Biochemist: The target is JAMM1, a desampylating metalloprotease. Where does the nanobody sit?

Structural biologist: Across a helix and the neighbouring strands and loops, a surface mixing hydrophobic and acidic residues. All structures and binding outcomes here are computed, not measured.

Biochemist: The target sequence is MLELGRAAYDAVLDHARADAPREACGALLGYCEDDRVLVEAVRRVPNVADAPRLTYELDPETTLSVFDEAEATGREVVGFYHSHPAGPAQMSDTDREEASWPGYVYVLASLAARPALLDAWTWTGERFEREAVVLRED

The starting nanobody, numbered sequentially, is QVQLVESGGGLVQAGGSLRLSCAASGSVDSISVMGWYRQAPGKERELVAAISLESGSTYYADSVKGRFTISRDNAKNTVYLQMNSLKPEDTAVYYCAAVGHQEFKRYWGQGTQVTVSS

This is the structural model for those sequences.
């Protein structure tokens, strides 16, 4: 289960809209508690992929800086997100090829959905499984 | 489960060169980004250079641009930092770092001392 406040939810969608038609990407900071992944902050990471309208690749400097911030503030990097500006609200074949470890949360922002939405997924080692997304009052 | 081992530090005169190596072992397939940090005495640790192991995209701190070059050899799971035109202010312990985006963890090496004499 992924839990985040309205501000964090909107920040991911705002990033996705600002970068469209390029895929946006970024990191989620917070912590895990039992079955809950609690998101406290959202950090944009530049997409440095060669074909950024089709896929994403996290900028190396900003990625390391996000881990620096998490450590300095007593948080963890609990997940990453990316966007599909026009594509389906599903993980792509490329997204599946890049997933590696069970139990990690991946967030997809889908701008073509009506209304635009976030979905959360966990990689089982074989497939993505949807996670419930719970909005917390800020 | 990633171990990082740095090598190549030492004492060098100003204007000289050193090449640092960082060899990764363990769950290396999950590593997507590697970088070099440095920490001078009494200073905070700072990022010096970073590289994507996927695309080869690089980053350099302004203080080292044009003098330092980060590179990778994915077959050996190793990154290098070629340090040219060294200055006394480059004196620090240099640390290799790696991030596996699938594990959401950052790994550190033990550090290697670089000392640049005037």
């Amino acid at each position: 289960m992924l839990e985040l406040g309205r501000a964090a939810y909107d920040a991911v969608l705002d990033h996705a809209r600002a970068d469209a038609p390029r895929e946006a990407c970024g990191a989620l900071l917070g912590y895990c508690e039992d079955d809950r992944v609690l998101v406290e902050a959202v950090r944009r990471v530049p997409n440095v992929a060669d074909a950024p309208r089709l896929t994403y690749e996290l900028d190396p400097e900003t990625t390391l800086s996000v881990f620096d911030e998490a450590e300095a503030t007593g948080r963890e990097v609990v997940g990453f997100y990316h966007s599909h500006p026009a594509g389906p609200a599903q993980m792509s074949d490329t997204d599946r090829e890049e997933a590696s470890w069970p139990g990690y949360v991946y967030v997809l922002a889908s701008l073509a959905a009506r209304p635009a939405l976030l979905d959360a997924w966990t990689w089982t080692g074989e497939r993505f499984e949807r996670e419930a997304v719970v909005l917390r009052e800020d | 489960q990633v171990q990082l081992v740095e090598s190549g530090g030492g004492l060098v005169q100003a204007g000289g060169s050193l090449r640092l190596s960082c060899a990764a072992s363990g769950s290396v397939d999950s590593i997507s980004v590697m970088g070099w940090y440095r920490q001078a005495p009494g200073k905070e640790r700072e990022l010096v250079a970073a590289i994507s192991l996927e695309s080869g995209s690089t980053y350099y701190a302004d203080s080292v641009k044009g003098r330092f070059t980060i590179s990778r050899d994915n077959a050996k799971n190793t990154v290098y930092l070629q340090m040219n035109s060294l200055k006394p202010e480059d004196t620090a312990v240099y640390y290799c770092a790696a991030v596996g985006h699938q594990e959401f963890k950052r790994y550190w090496g033990q550090g290697t001392q670089v000392t640049v004499s005037s």

In CDR2, Ser57 grazes target Val48 and Pro60. How is binding affected by S57Y?

Structural biologist: Positively, in the prediction. Tyrosine packs against both, probably covering hydrophobic surface that serine hardly reaches. This becomes the running best.

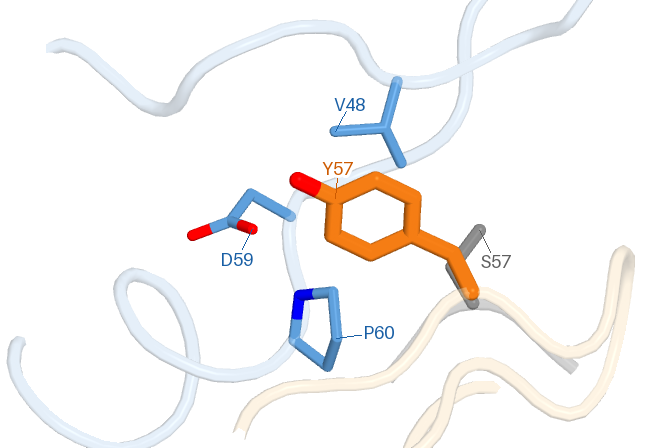
S57Y beside target Val48, Asp59 and Pro60, with the old side chain gray, the new orange and the target blue. These views use one predicted model apiece and draw its polar contacts as dashes; the text follows the consensus of the predictions, so the two can differ.

Biochemist: Ser30 in CDR1 has no steady contact in that model. Sort S30D: stronger binder, weaker binder or no change.

Structural biologist: No predicted change. Aspartate only brushes target Trp101, apparently adding little, so Ser30 stays.

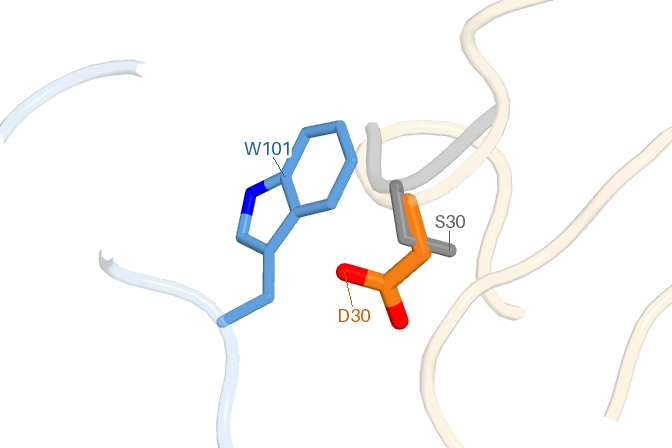
S30D beside target Trp101.

Biochemist: Val33 in CDR1 rests on target Pro60, Thr63 and Leu64. In CDR3, His101 skims target Glu98 and Tyr106, while Glu103 meets target Trp101 and hydrogen-bonds to Tyr104 through backbone. Should I expect V33I/H101V/E103Q to boost binding?

Structural biologist: Yes, a boost is predicted. Ile33 keeps the same partners, Val101 packs against target Leu58 and Phe80, and Gln103 against target Trp101 and Tyr104. Added hydrophobic contact and less negative charge plausibly suit this acidic target, though no single mutation can take credit. All three carry forward.

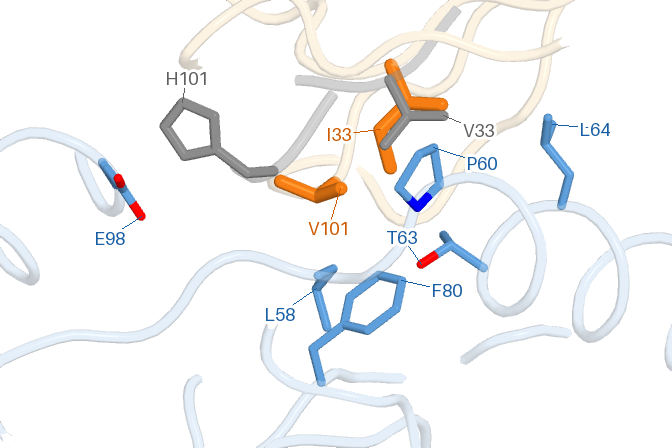
V33I and H101V among target Leu58, Pro60, Thr63, Leu64 and Phe80.

Biochemist: Arg106 in CDR3 salt-bridges target Asp68 and Glu71, lies against Phe67 and hydrogen-bonds to the helix backbone. Is the R106Q variant a stronger binder?

Structural biologist: No, it's predicted to be weaker. Glutamine touches target Phe67 and hydrogen-bonds to Asp68, but loses both salt bridges and the backbone bonds, the likely cost. Arginine stays.

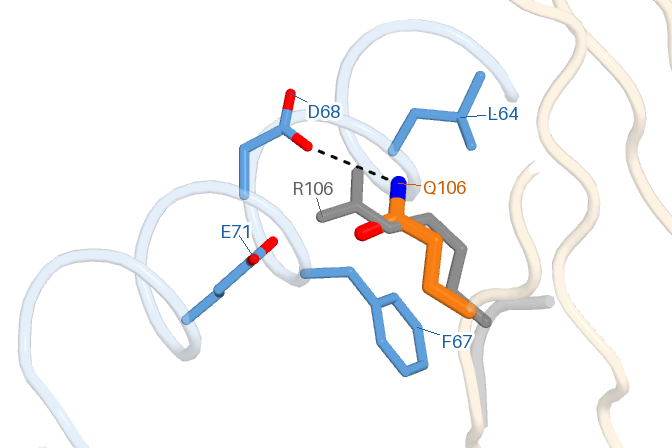
R106Q with target Leu64, Phe67, Asp68 and Glu71.

Biochemist: Ser52 and Ser55 in CDR2 hydrogen-bond to target Glu57. Gln102 in CDR3 contacts target Glu98, Ala99 and Trp101. What does S52Y/S55R/Q102W do to binding?

Structural biologist: Predicted binding falls sharply. Tyr52 reaches target Leu58 and Pro60, Arg55 pairs with target Glu57 and Glu98, and Trp102 moves to target Pro102. But the pose shifts and framework contacts with the helix are lost, suggesting the added bulk doesn't fit.

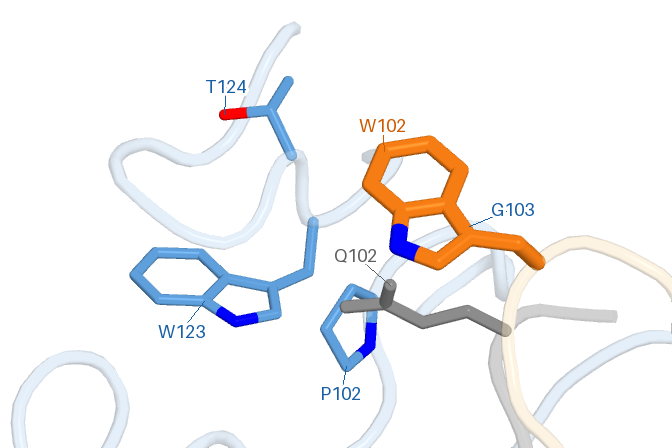
Q102W near target Pro102, Gly103 and Thr124.

Biochemist: Gly35 in CDR1 just reaches target Leu64, Tyr57 covers target Val48 and Pro60, and Gln103 meets target Trp101 and Tyr104. Is G35E/Y57H/Q103L stronger, weaker or unchanged?

Structural biologist: Much weaker in the prediction, with no reliable pose to read contacts from. One possibility is that Glu35 forces a charge against the target's leucine.

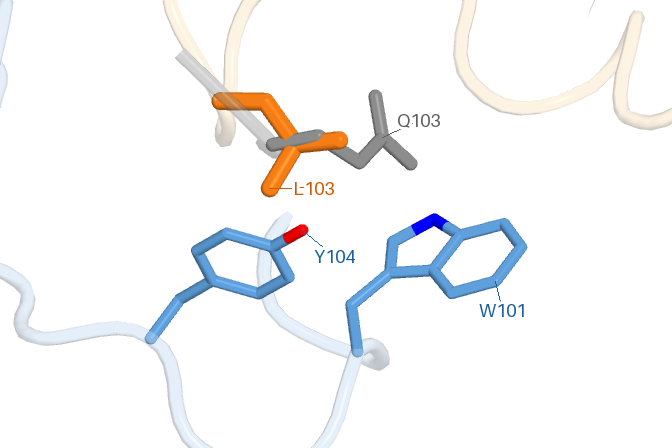
Q103L with target Trp101 and Tyr104.

Biochemist: Phe104 in CDR3 nestles against target Val77, Val78, Gly79, Phe80 and Tyr104. Should I expect a boost from changing it with Ser52 and Gln103, in S52F/Q103G/F104W?

Structural biologist: No, expect a steep decline. The complex can't be modelled confidently. Tryptophan may overfill that hollow, and Phe52 cannot replace serine's hydrogen bond.

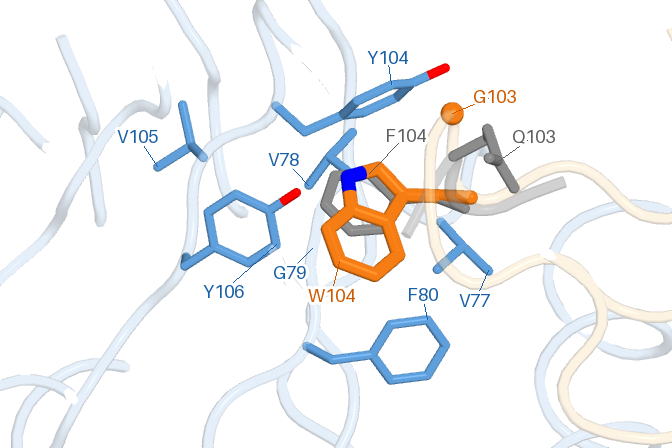
F104W and Q103G near target Val77, Val78, Gly79, Phe80 and Tyr104.

Biochemist: Back at Arg106 and its salt bridges, does R106Y make a stronger binder?

Structural biologist: No, a far weaker one by prediction. Tyrosine lies against target Phe67, Asp68 and Glu71 and hydrogen-bonds to Asp68, yet the salt bridges vanish, as does framework Arg45's with target Glu71. As with glutamine, neutral contact seems a poor substitute for charge.

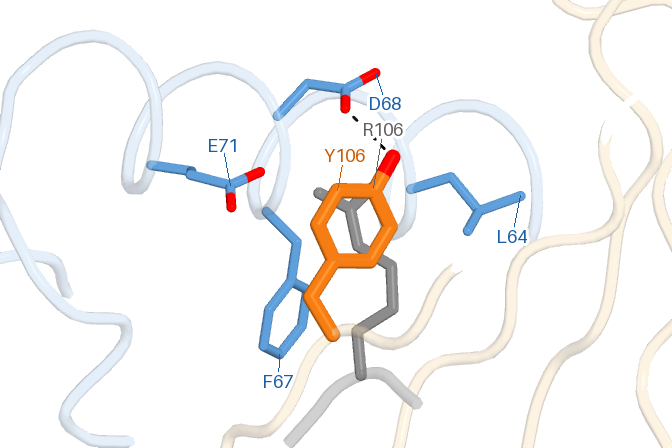
R106Y with target Leu64, Phe67, Asp68 and Glu71.

Biochemist: In CDR2, Ile51 grazes target Pro60, Ser55 bonds to target Glu57, and Tyr59 leans on target Glu61. How does I51M/S55L/Y59G affect binding?

Structural biologist: Very negatively, in the model. Met51 adds no contact, Leu55 touches target Glu57 without hydrogen-bonding, and Gly59 hardly reaches the target. Ser52 loses its bond too, so CDR2 probably gives up both polar anchoring and packing.

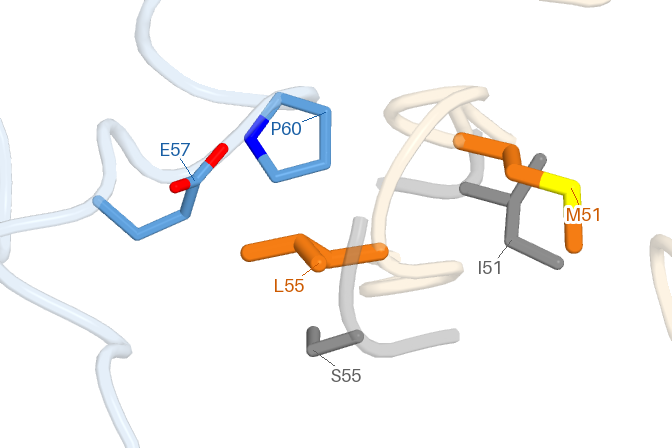
S55L and I51M near target Glu57 and Pro60.

Biochemist: Ile33 and Gly35 face target Leu64, and Ser52 holds target Glu57. Which bin for I33V/G35D/S52R: stronger, weaker or no change?

Structural biologist: Predicted far weaker, without a trustworthy pose. Valine is accommodated in the starting design, so I suspect the buried charge at 35 or the bulk at 52.

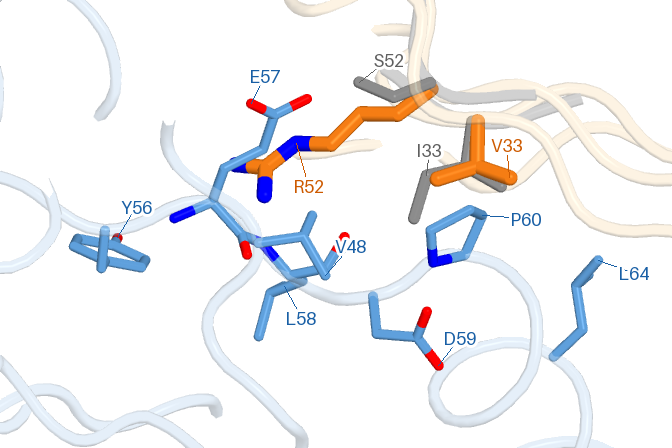
S52R and I33V near target Glu57, Leu58, Pro60 and Leu64.

Biochemist: Ser55 meets target Glu57, Tyr59 meets target Glu61, and Lys105 in CDR3 skims target Phe67. Is a boost likely from S55T/Y59R/K105R?

Structural biologist: No, expect a decline. Thr55 keeps the hydrogen bond, Arg59 salt-bridges target Asp59 and Glu61, and Arg105 stays peripheral. A few contacts elsewhere slip, but the interface doesn't clearly explain the result.

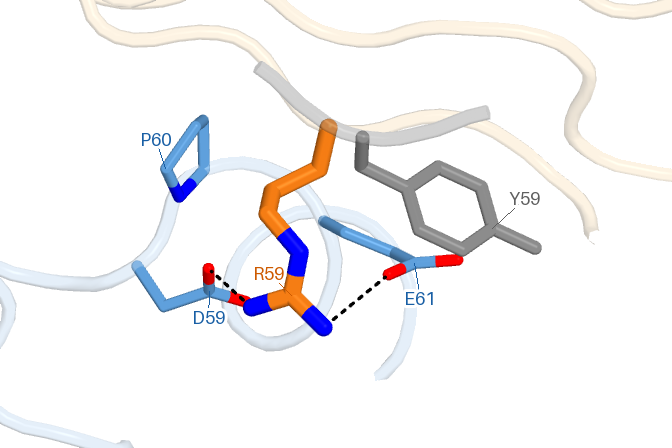
Y59R with target Asp59, Pro60 and Glu61.

Biochemist: Tyr57 covers target Val48 and Pro60. In CDR3, Val99 touches target Leu64 and Phe67, and Val101 touches target Leu58 and Phe80. Is Y57H/V99R/V101L a stronger binder?

Structural biologist: No, it's predicted to be much weaker, and no dependable pose emerges. Arginine may be too long and polar for the hydrophobic spot at 99, though the other mutations could contribute.

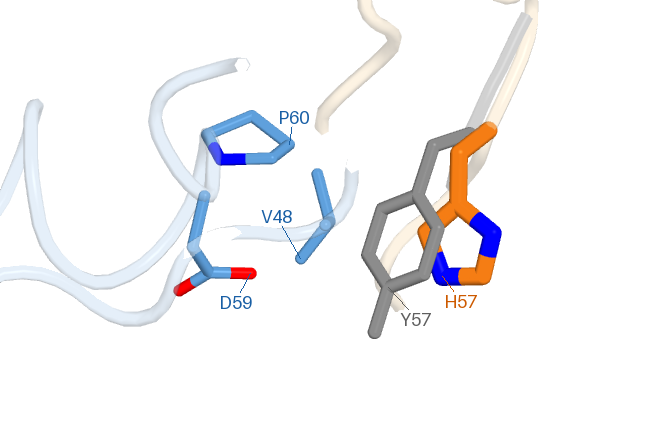
Y57H near target Val48, Asp59 and Pro60.

Biochemist: Gln102 hydrogen-bonds to target Trp101 and the backbone of Glu98. How is binding affected by Q102A?

Structural biologist: It isn't, really, in the prediction. Alanine still touches target Trp101 and its backbone bonds to target Tyr106, so glutamine's side chain seems dispensable. The running best is unchanged.

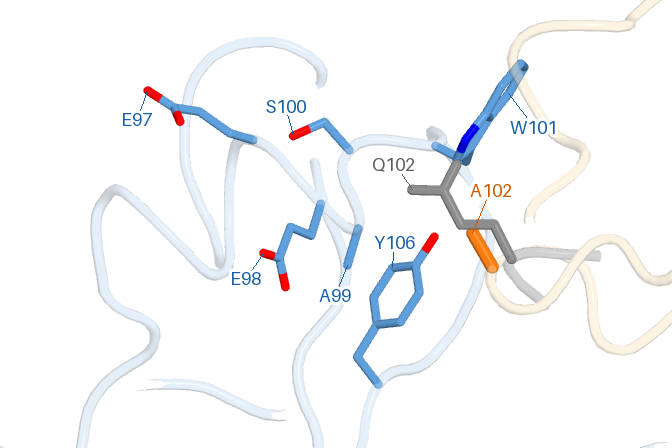
Q102A with target Glu98, Ala99, Trp101 and Tyr106.

Biochemist: In CDR2, Ala50 sits on target Pro60, Ser52 on Glu57 and Tyr59 on Glu61. Sort A50W/S52N/Y59N into stronger, weaker or unchanged.

Structural biologist: Far weaker, as computed, with no convincing placement. There may be no room for tryptophan where alanine already meets the target.

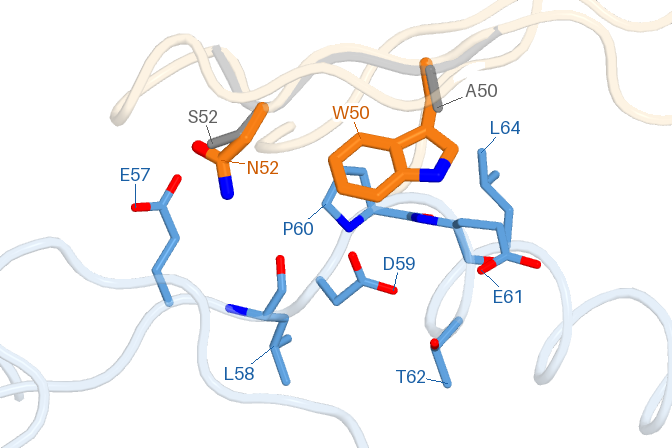
A50W and S52N near target Glu57, Pro60, Glu61 and Leu64.

Biochemist: Ala97 in CDR3 grazes target Leu64, Val99 meets target Leu64 and Phe67, and Tyr57 covers target Val48 and Pro60. Should Y57K/A97Y/V99Y boost binding?

Structural biologist: No, expect a large drop, with the pose uncertain. Two tyrosines might crowd the helix, while lysine gives up the helpful ring at 57.

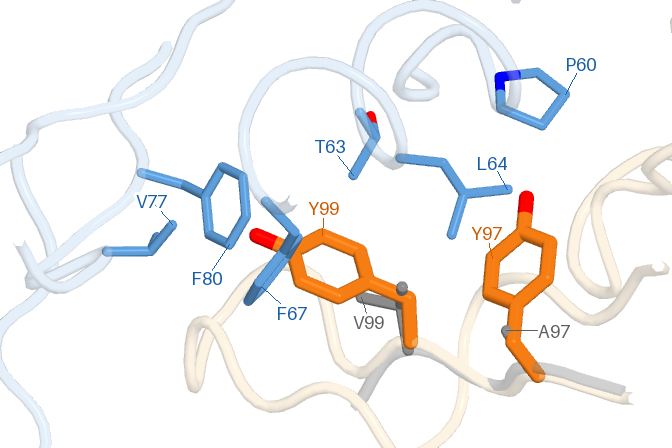
V99Y and A97Y near target Thr63, Leu64, Phe67 and Phe80.

Biochemist: Ser52 and Ser55 bond to target Glu57, and Phe104 occupies the hollow by target Phe80. Does S52R/S55A/F104Q bind more strongly?

Structural biologist: No, far more weakly in the model. Arg52 salt-bridges target Glu57, but Ala55 scarcely reaches it, Gln104 retains only target Tyr104, and the pose shifts. Lost hydrophobic packing probably contributes.

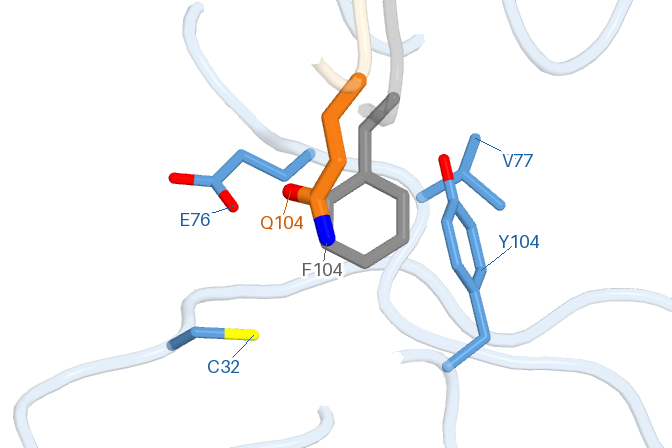
F104Q near target Glu76, Val77 and Tyr104.

Biochemist: Glu54 in CDR2 lies near target Glu57 and Glu98. In CDR3, Gly100 has no steady contact, and Gln102 meets target Glu98 and Trp101. How does E54R/G100V/Q102A affect binding?

Structural biologist: Positively, by prediction, and all three are kept. Arg54 turns likely repulsion into a salt bridge with target Glu98. Val100 makes no lasting contact, Ala102 bonds through backbone to target Tyr106, and Phe104 now reaches that tyrosine too. Since Q102A alone is neutral, the charge reversal is a plausible cause, though Val100 might shape the loop.

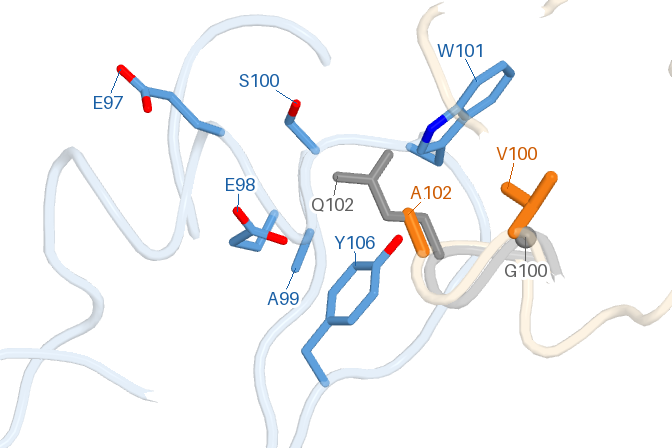
Q102A and G100V near target Glu98, Trp101 and Tyr106.

Biochemist: Which design is best overall?

Structural biologist: That one, carrying V33I/E54R/S57Y/G100V/H101V/Q102A/E103Q. It is predicted to bind far better than the start, with a confidently modelled interface.

Its sequence is QVQLVESGGGLVQAGGSLRLSCAASGSVDSISIMGWYRQAPGKERELVAAISLRSGYTYYADSVKGRFTISRDNAKNTVYLQMNSLKPEDTAVYYCAAVVVAQFKRYWGQGTQVTVSS

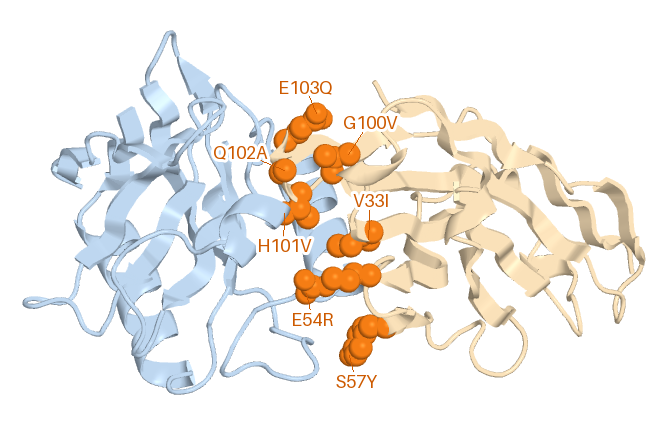
The final complex, target pale blue and binder pale orange, with side chains that differ from the start as orange spheres.

Biochemist: So what does this target want?

Structural biologist: The predictions favor fitted hydrophobic side chains: binder Tyr57 over target Val48 and Pro60, Ile33 and Val99 along the helix, Val101 against target Leu58 and Phe80, and Phe104 in the hollow by target Val77 to Phe80. Framework Tyr37 and Leu47 also cover target Leu64.

For the acidic residues, they favor binder Arg106 facing target Asp68 and Glu71, probably Arg54 facing Glu98, and small hydroxyl side chains at 52 and 55 for Glu57. Binder positions 30 and 102 tolerate the small substitutions tried alone.

They argue against removing the charge at 106. More tentatively, since these mutations come in groups, they disfavor acids at 35, bulk at 50, 52, 97 or 99, and replacing Tyr57, Tyr59 or Phe104. New salt bridges alone don't guarantee better predicted binding.